User: Which surface of this phage head-tail adapter protein from Bacilli does the minibinder cover?

Target: MSNYDHEVTLLGQTIVSDNLGNQTPVDSKNTILCEKLPVSRAEFYTAGANGMKPTLILKVHGFEYDNEAELLFDGVRYNIIKTYSPDFEEIELTCQVAMGRAGGSDEDKTG

Starting binder: SLDAFEENYDRMMEVAARDPEKGPRVRTFLSKIHAAFRKNRSVPFAWVIRVLRDHMRRLLRDNPEVLREQLRIIEEMEQ

Computed backbone of the complex, before any changes:
């Protein structure tokens, strides 16, 4: 019996076209059902030395995850650092509290 | 079958619109599961039916009129 008793908001971007064919990125939010899973010691250490706490693992239906990089859970923003899909039904999202723009560049495309 | 889902997709979207508070979440869910089946036709239909029922019950539990209509459409697809 599934225990999808929590909600999570996936944070992403979609590209929308206007009636002139212009394409702009817009922020997207998609609130879905999830199950909160306990964090094992192996998963804790895999999150990296600096990210020992807090770590969050959420189980969602696989079709609802669209490769988003961040989510909001219980009012807190997380980065999705690992995904594991044992089958088509479910995907596990391993998450770490978002620390802002640590160590990264936001210009991911050469224009 | 997936044909039954395709035939009833617009009905479910229309019924969801009758709930201005929860309708957008229901429509987003329906659109995502619809897109998933168009891309991956090996998904078992029985699983689709269970997921639809569970989501409708959870998303629309405070709107029994709209919930009842969604569940009726799902039951028709199952037959």
């Amino acid at each position: 019996m599934s225990n999808y008793d929590h909600e999570v908001t996936l944070l992403g971007q979609t590209i929308v076209s206007d009636n002139l064919g212009n394409q702009t990125p817009v922020d997207s939010k998609n609130t879905i059902l999830c199950e909160k899973l306990p964090v094992s010691r192996a998963e804790f250490y895999t999150a990296g030395a600096n990210g020992m706490k807090p770590t969050l693992i959420l189980k969602v239906h696989g079709f609802e995850y669209d490769n988003e990089a961040e989510l909001l859970f219980d009012g807190v923003r997380y980065n999705i650092i690992k995904t594991y899909s044992p089958d088509f039904e479910e995907i596990e999202l391993t998450c770490q509290v978002a620390m802002g723009r640590a160590g990264g560049s936001d210009e991911d495309k050469t224009g | 079958s997936l044909d039954a889902f395709e035939e009833n997709y617009d009905r479910m979207m229309e019924v969801a619109a009758r709930d201005p508070e929860k309708g957008p979440r229901v429509r987003t869910f329906l659109s995502k599961i619809h897109a998933a089946f168009r891309k991956n036709r090996s998904v078992p239909f029985a699983w689709v039916i269970r997921v639809l029922r569970d989501h409708m019950r959870r998303l629309l539990r405070d709107n029994p009129e709209v919930l009842r209509e969604q569940l009726r459409i799902i039951e028709e697809m199952e037959q």

Model: It covers a patch formed by target Leu33, His61, Phe63 and Phe88, along with acidic residues including Glu7 and Asp66. The binder's second and third helices and their connecting loop supply the contacts. All structures and outcomes here are computed, and none is confirmed by experiment. Each trial is compared with the incumbent, the best design so far.

User: Evaluate the effect of Arg25→Phe with His55→Trp on the binder's affinity.

Model: Predicted affinity decreases. In the incumbent, Arg25 in helix 2 forms a salt bridge with target Glu7, while His55 in helix 3 touches target Leu33 and His61 and hydrogen-bonds to Glu64. Phenylalanine cannot pair charges, but the variant has no reliable pose, so the cause is uncertain.

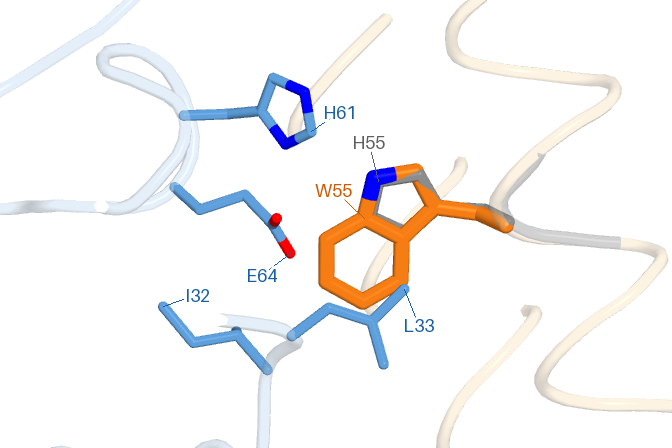
His55→Trp overlaid on the incumbent's pose, with the old side chain gray, the new one orange, and target Leu33, His61 and Glu64 blue. The close-ups each come from a single predicted structure, whose polar contacts are dashed; the discussion ignores those that don't recur across predictions.

User: Is the variant with Lys32→Gln and Trp47→His predicted to bind better?

Model: No, predicted worse. Lys32 in helix 2 rests on target Phe63 and pairs with Asp66; Trp47 in helix 3 spans target His61, Phe63, Phe88 and Glu89. The variant cannot be placed confidently, perhaps reflecting the lost charge, the smaller ring or both.

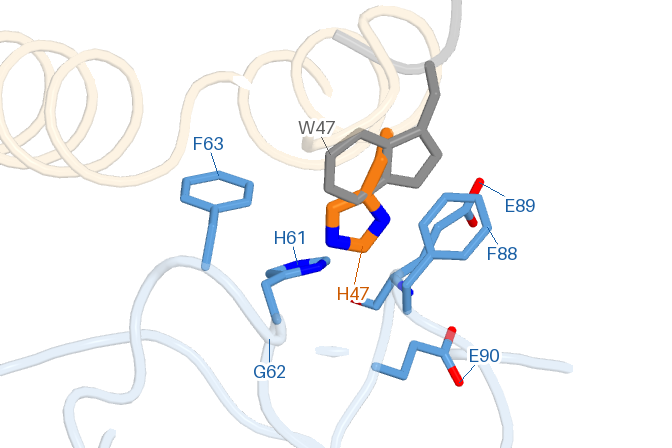
Trp47→His with target His61, Phe63, Phe88 and Glu89.

User: Describe how predicted affinity responds to Thr28→Gln with Lys32→Leu.

Model: Predicted affinity falls. Thr28 in helix 2 only grazes target Asn30. Leucine keeps lysine's hydrocarbon character but cannot pair with target Asp66, a possible explanation that the uncertain pose cannot confirm.

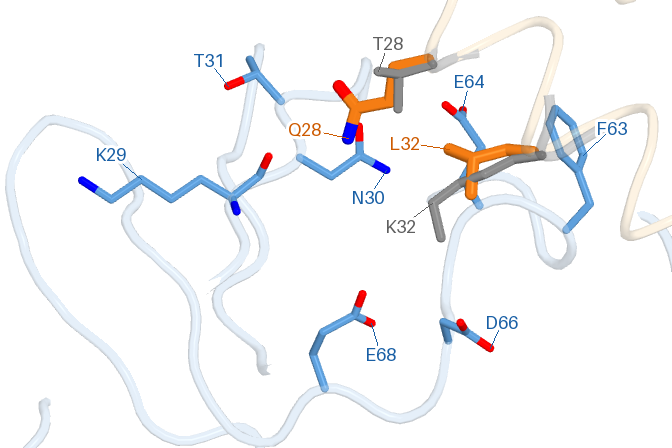
Thr28→Gln and Lys32→Leu overlaid on the incumbent's pose, with target Asn30, Phe63 and Asp66.

User: Evaluate Lys32→Ile with Pro44→Ala.

Model: Modelled affinity decreases. The binder gives up the charge facing target Asp66 and the loop proline lying against target Phe88. No dependable pose emerges, and either change could be responsible.

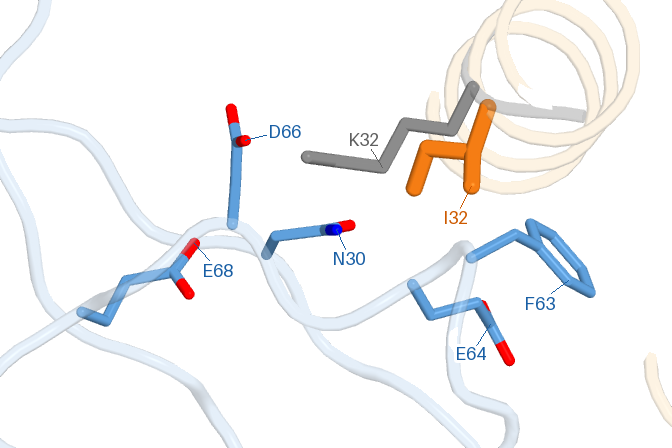
Lys32→Ile overlaid on the incumbent's pose, with target Phe63 and Asp66.

User: Is Pro44→Arg predicted to make a better binder?

Model: No, predicted comparable. The loop exchanges packing against target Phe88 for a salt bridge with Glu89. Binder Trp47 also loses target Phe88, and binder His55 loses target His61, so gains and losses may cancel.

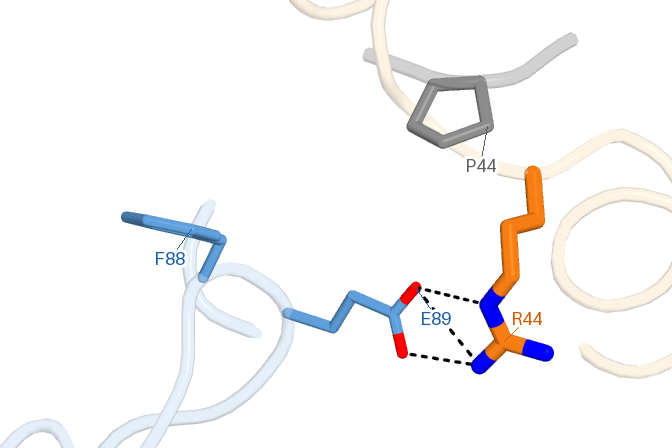
Pro44→Arg with target Phe88 and Glu89.

User: What happens with Lys32→Asn and Arg58→Pro?

Model: Predicted affinity falls. Arg58 in helix 3 lies against target Tyr4 and Leu33 and hydrogen-bonds to the Tyr4 backbone. Proline may distort that helix, and asparagine lacks the charge for target Asp66, though the variant's placement is unresolved.

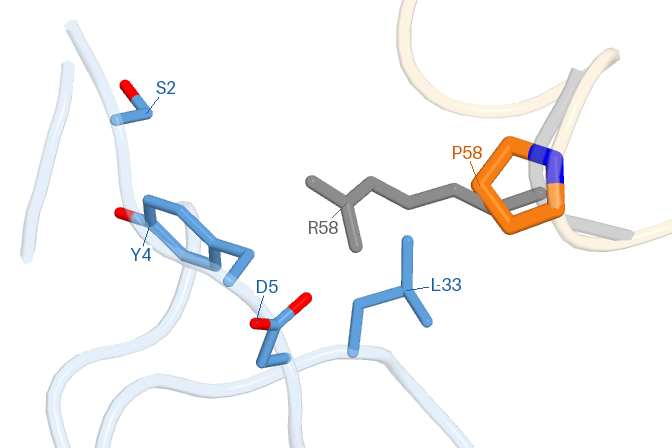
Arg58→Pro overlaid on the incumbent's pose, with target Tyr4 and Leu33.

User: Evaluate the effect of Arg58→Lys.

Model: Predicted affinity increases, and this variant replaces the starting design as incumbent. Lysine keeps the contact with target Leu33 but not those with Tyr4 in this model, while binder Lys32 gains packing against target Glu64. A slimmer positive side chain may fit better, although the contacts do not clearly explain the gain.

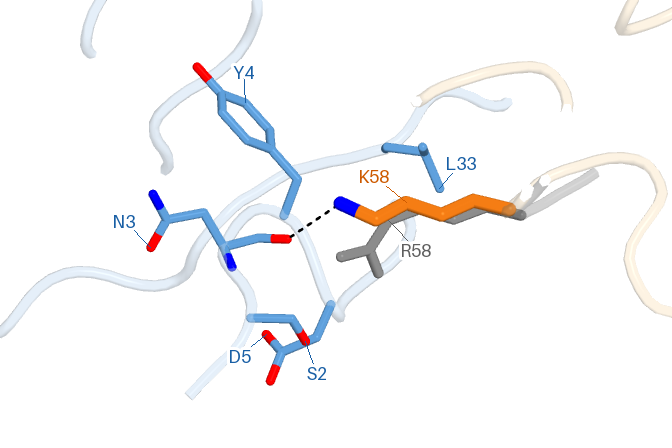
Arg58→Lys with target Ser2, Tyr4, Asp5 and Leu33.

User: Is Ile33→Leu with Phe37→Val predicted to bind better?

Model: Yes, predicted better, and both helix 2 changes carry forward. Binder residue 33 meets target Phe63 before and after, binder residue 37 has no consistent target contact in either form, and binder Lys32 loses target Glu64. Leucine's different branching or altered packing within the binder could help, but neither change is isolated.

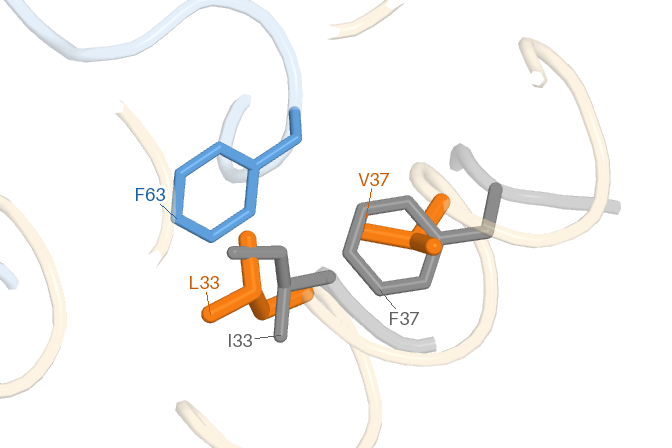
Binder Ile33→Leu and Phe37→Val with target Phe63.

User: Describe the result of Val43→Ile with Leu59→Val.

Model: Predicted affinity rises, and both join the incumbent. Loop residue 43 stays against target Phe88, where the larger isoleucine may fill more space. Residue 59 in helix 3 loses its faint contact with target Leu33. Binder Phe29 also gains target Glu64, and binder His55 loosens from target Leu33. The credit belongs to the pair.

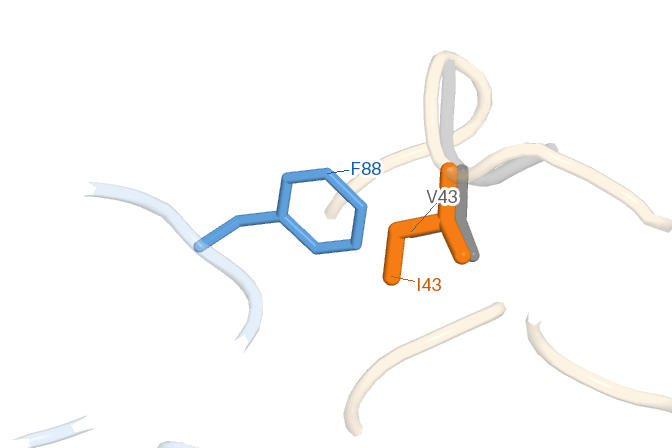
Val43→Ile with target Phe88.

User: Evaluate Arg25→Glu with Phe29→Leu.

Model: Predicted affinity decreases sharply. The incumbent's Arg25 pairs with target Glu7, rests on Thr31 and hydrogen-bonds to its backbone; Phe29 in helix 2 covers target Phe63 and Glu64. The variant has no trustworthy pose, but charge repulsion and lost aromatic packing are plausible causes.

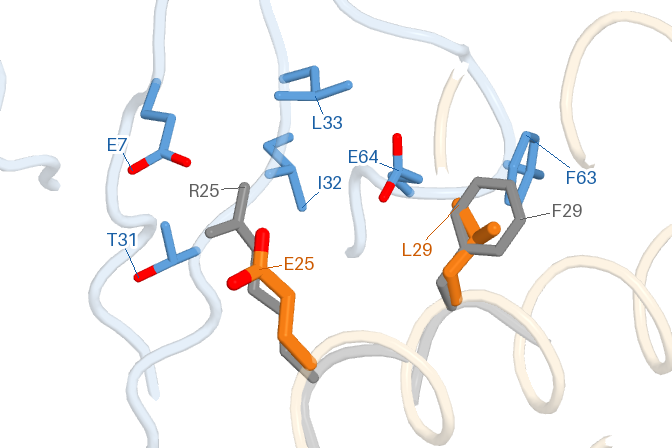
Arg25→Glu and Phe29→Leu with target Glu7, Thr31, Phe63 and Glu64.

User: Is Arg25→Asn predicted to bind better?

Model: No, predicted worse. Asparagine keeps the hydrogen bond to the target's Thr31 backbone but loses the packing there and the Glu7 salt bridge. This lone change suggests that arginine's reach and charge matter beyond that hydrogen bond.

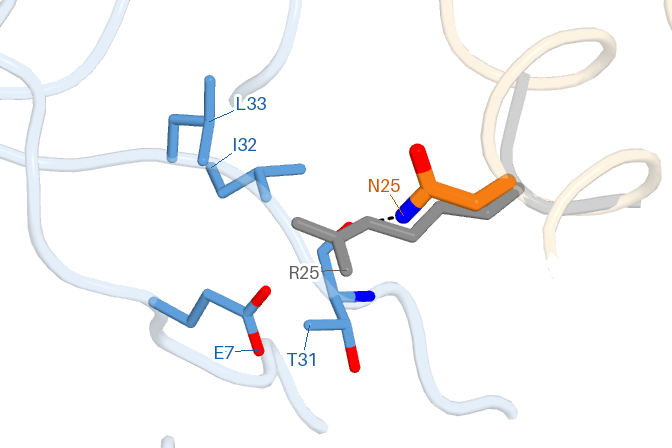
Arg25→Asn with target Glu7 and Thr31.

User: Describe the effect of Asp54→Asn.

Model: Predicted affinity holds steady, so the incumbent stays. Asp54 in helix 3 hydrogen-bonds to target Ser2, whereas asparagine only brushes target Asn3, Tyr4 and Leu33. Binder Lys58, which in this incumbent hydrogen-bonds to the target's Tyr4 backbone, switches to that of Asn3. This end of the target seems to accept alternative arrangements.

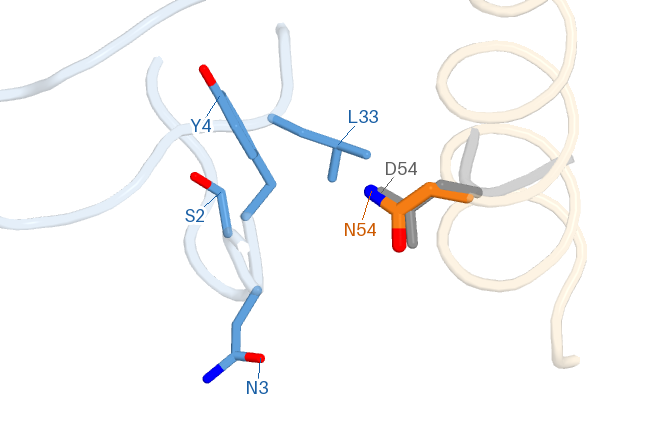
Asp54→Asn with target Ser2, Asn3, Tyr4 and Leu33.

User: Evaluate Arg25→Lys with Lys32→Trp.

Model: Computed affinity decreases greatly. The original side chains pair with target Glu7 and Asp66, respectively. Lysine keeps the charge at 25 with less reach, while tryptophan replaces the charge at 32 with bulk. The resulting pose is too uncertain to show which matters.

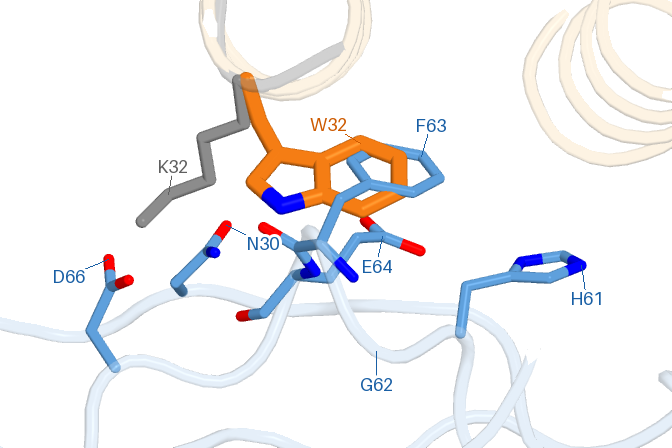
Lys32→Trp overlaid on the incumbent's pose, with target Phe63, Glu64 and Asp66.

User: Is Arg25→Glu with Asp54→Pro predicted to bind better?

Model: No, predicted far worse. Glutamate puts a negative charge beside target Glu7, where the salt bridge was. Proline loses the hydrogen bond to target Ser2 and may disturb helix 3. Both could contribute.

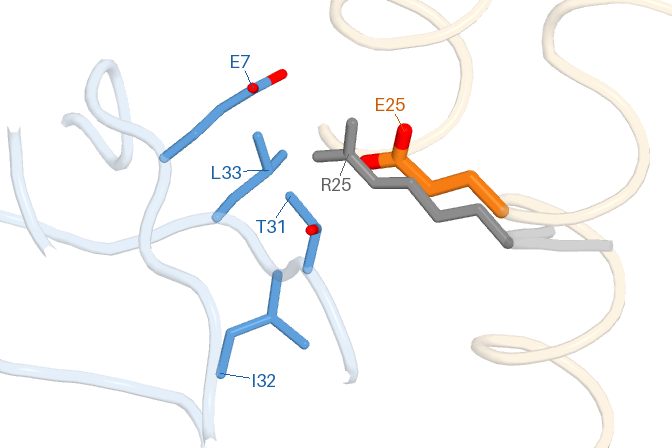
Arg25→Glu with target Glu7 and Thr31.

User: Describe the result of Arg25→Trp with Trp47→His.

Model: Predicted affinity falls steeply. Trp25 spreads over target Glu7, Thr31, Ile32 and Leu33 and keeps the backbone hydrogen bond, but forms no salt bridge. His47 retains target Phe88 and Glu89 but loses Phe63, and binder Lys58 loses the incumbent's salt bridge to target Asp5. The added packing apparently cannot offset these losses.

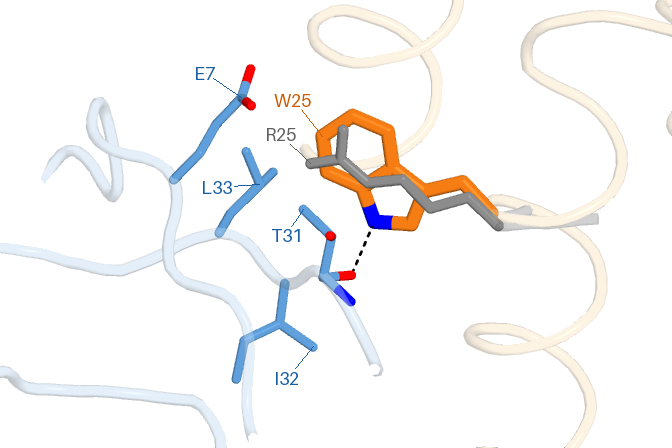
Arg25→Trp with target Glu7, Thr31, Ile32 and Leu33.

User: Evaluate Val26→Ile.

Model: There is no discernible effect on predicted affinity, and valine stays. Neither side chain at this helix 2 position consistently reaches the target, which probably explains the indifference.

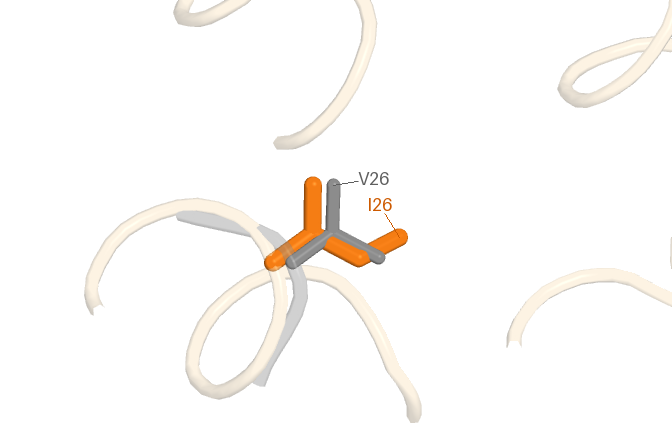
Val26→Ile, with no target residue near enough to draw.

User: Is His55→Tyr predicted to make a better binder?

Model: No, predicted comparable, so histidine stays. The incumbent's His55 only skims target Leu33. Tyrosine's larger ring settles against that residue, but the extra contact appears to add little.

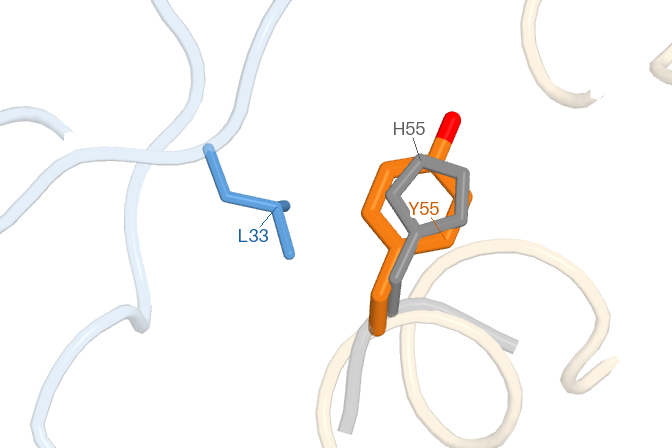
His55→Tyr with target Leu33.

User: Which design ranks highest overall?

Model: The incumbent carrying Ile33→Leu, Phe37→Val, Val43→Ile, Arg58→Lys and Leu59→Val. It is predicted to bind far better than the start, with a confidently modelled interface.

Its sequence: SLDAFEENYDRMMEVAARDPEKGPRVRTFLSKLHAAVRKNRSIPFAWVIRVLRDHMRKVLRDNPEVLREQLRIIEEMEQ

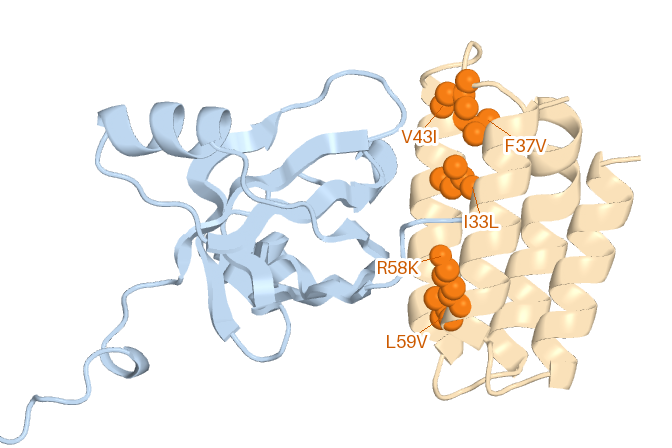
The final complex, with the target pale blue, the binder pale orange and side chains that differ from the start as orange spheres.

User: What does this target want from a binder?

Model: The predictions favor hydrophobic cover for the target's aromatic rings. Binder Phe29, Leu33, Ala36 and Val51 gather around target Phe63, binder Ile43 and Pro44 meet target Phe88, and the broad ring of binder Trp47 bridges both. Binder Leu33 and Ile43 are supported only alongside their partner changes, Val37 and Val59.

They also favor positive side chains facing the target's acids: binder Arg25 at Glu7, Lys32 at Asp66 and Lys58 at Asp5. Single changes support arginine at 25 and lysine at 58. Every variant replacing Lys32 ranks lower, though each carries another change. Binder positions 26, 44, 54 and 55 tolerate the single changes tried without predicted benefit.

The predictions argue against a neutral or acidic residue at binder position 25. With less certainty, since the evidence comes from paired changes, they also disfavor removing the charge at 32, shrinking Phe29 or Trp47, and putting proline in helix 3.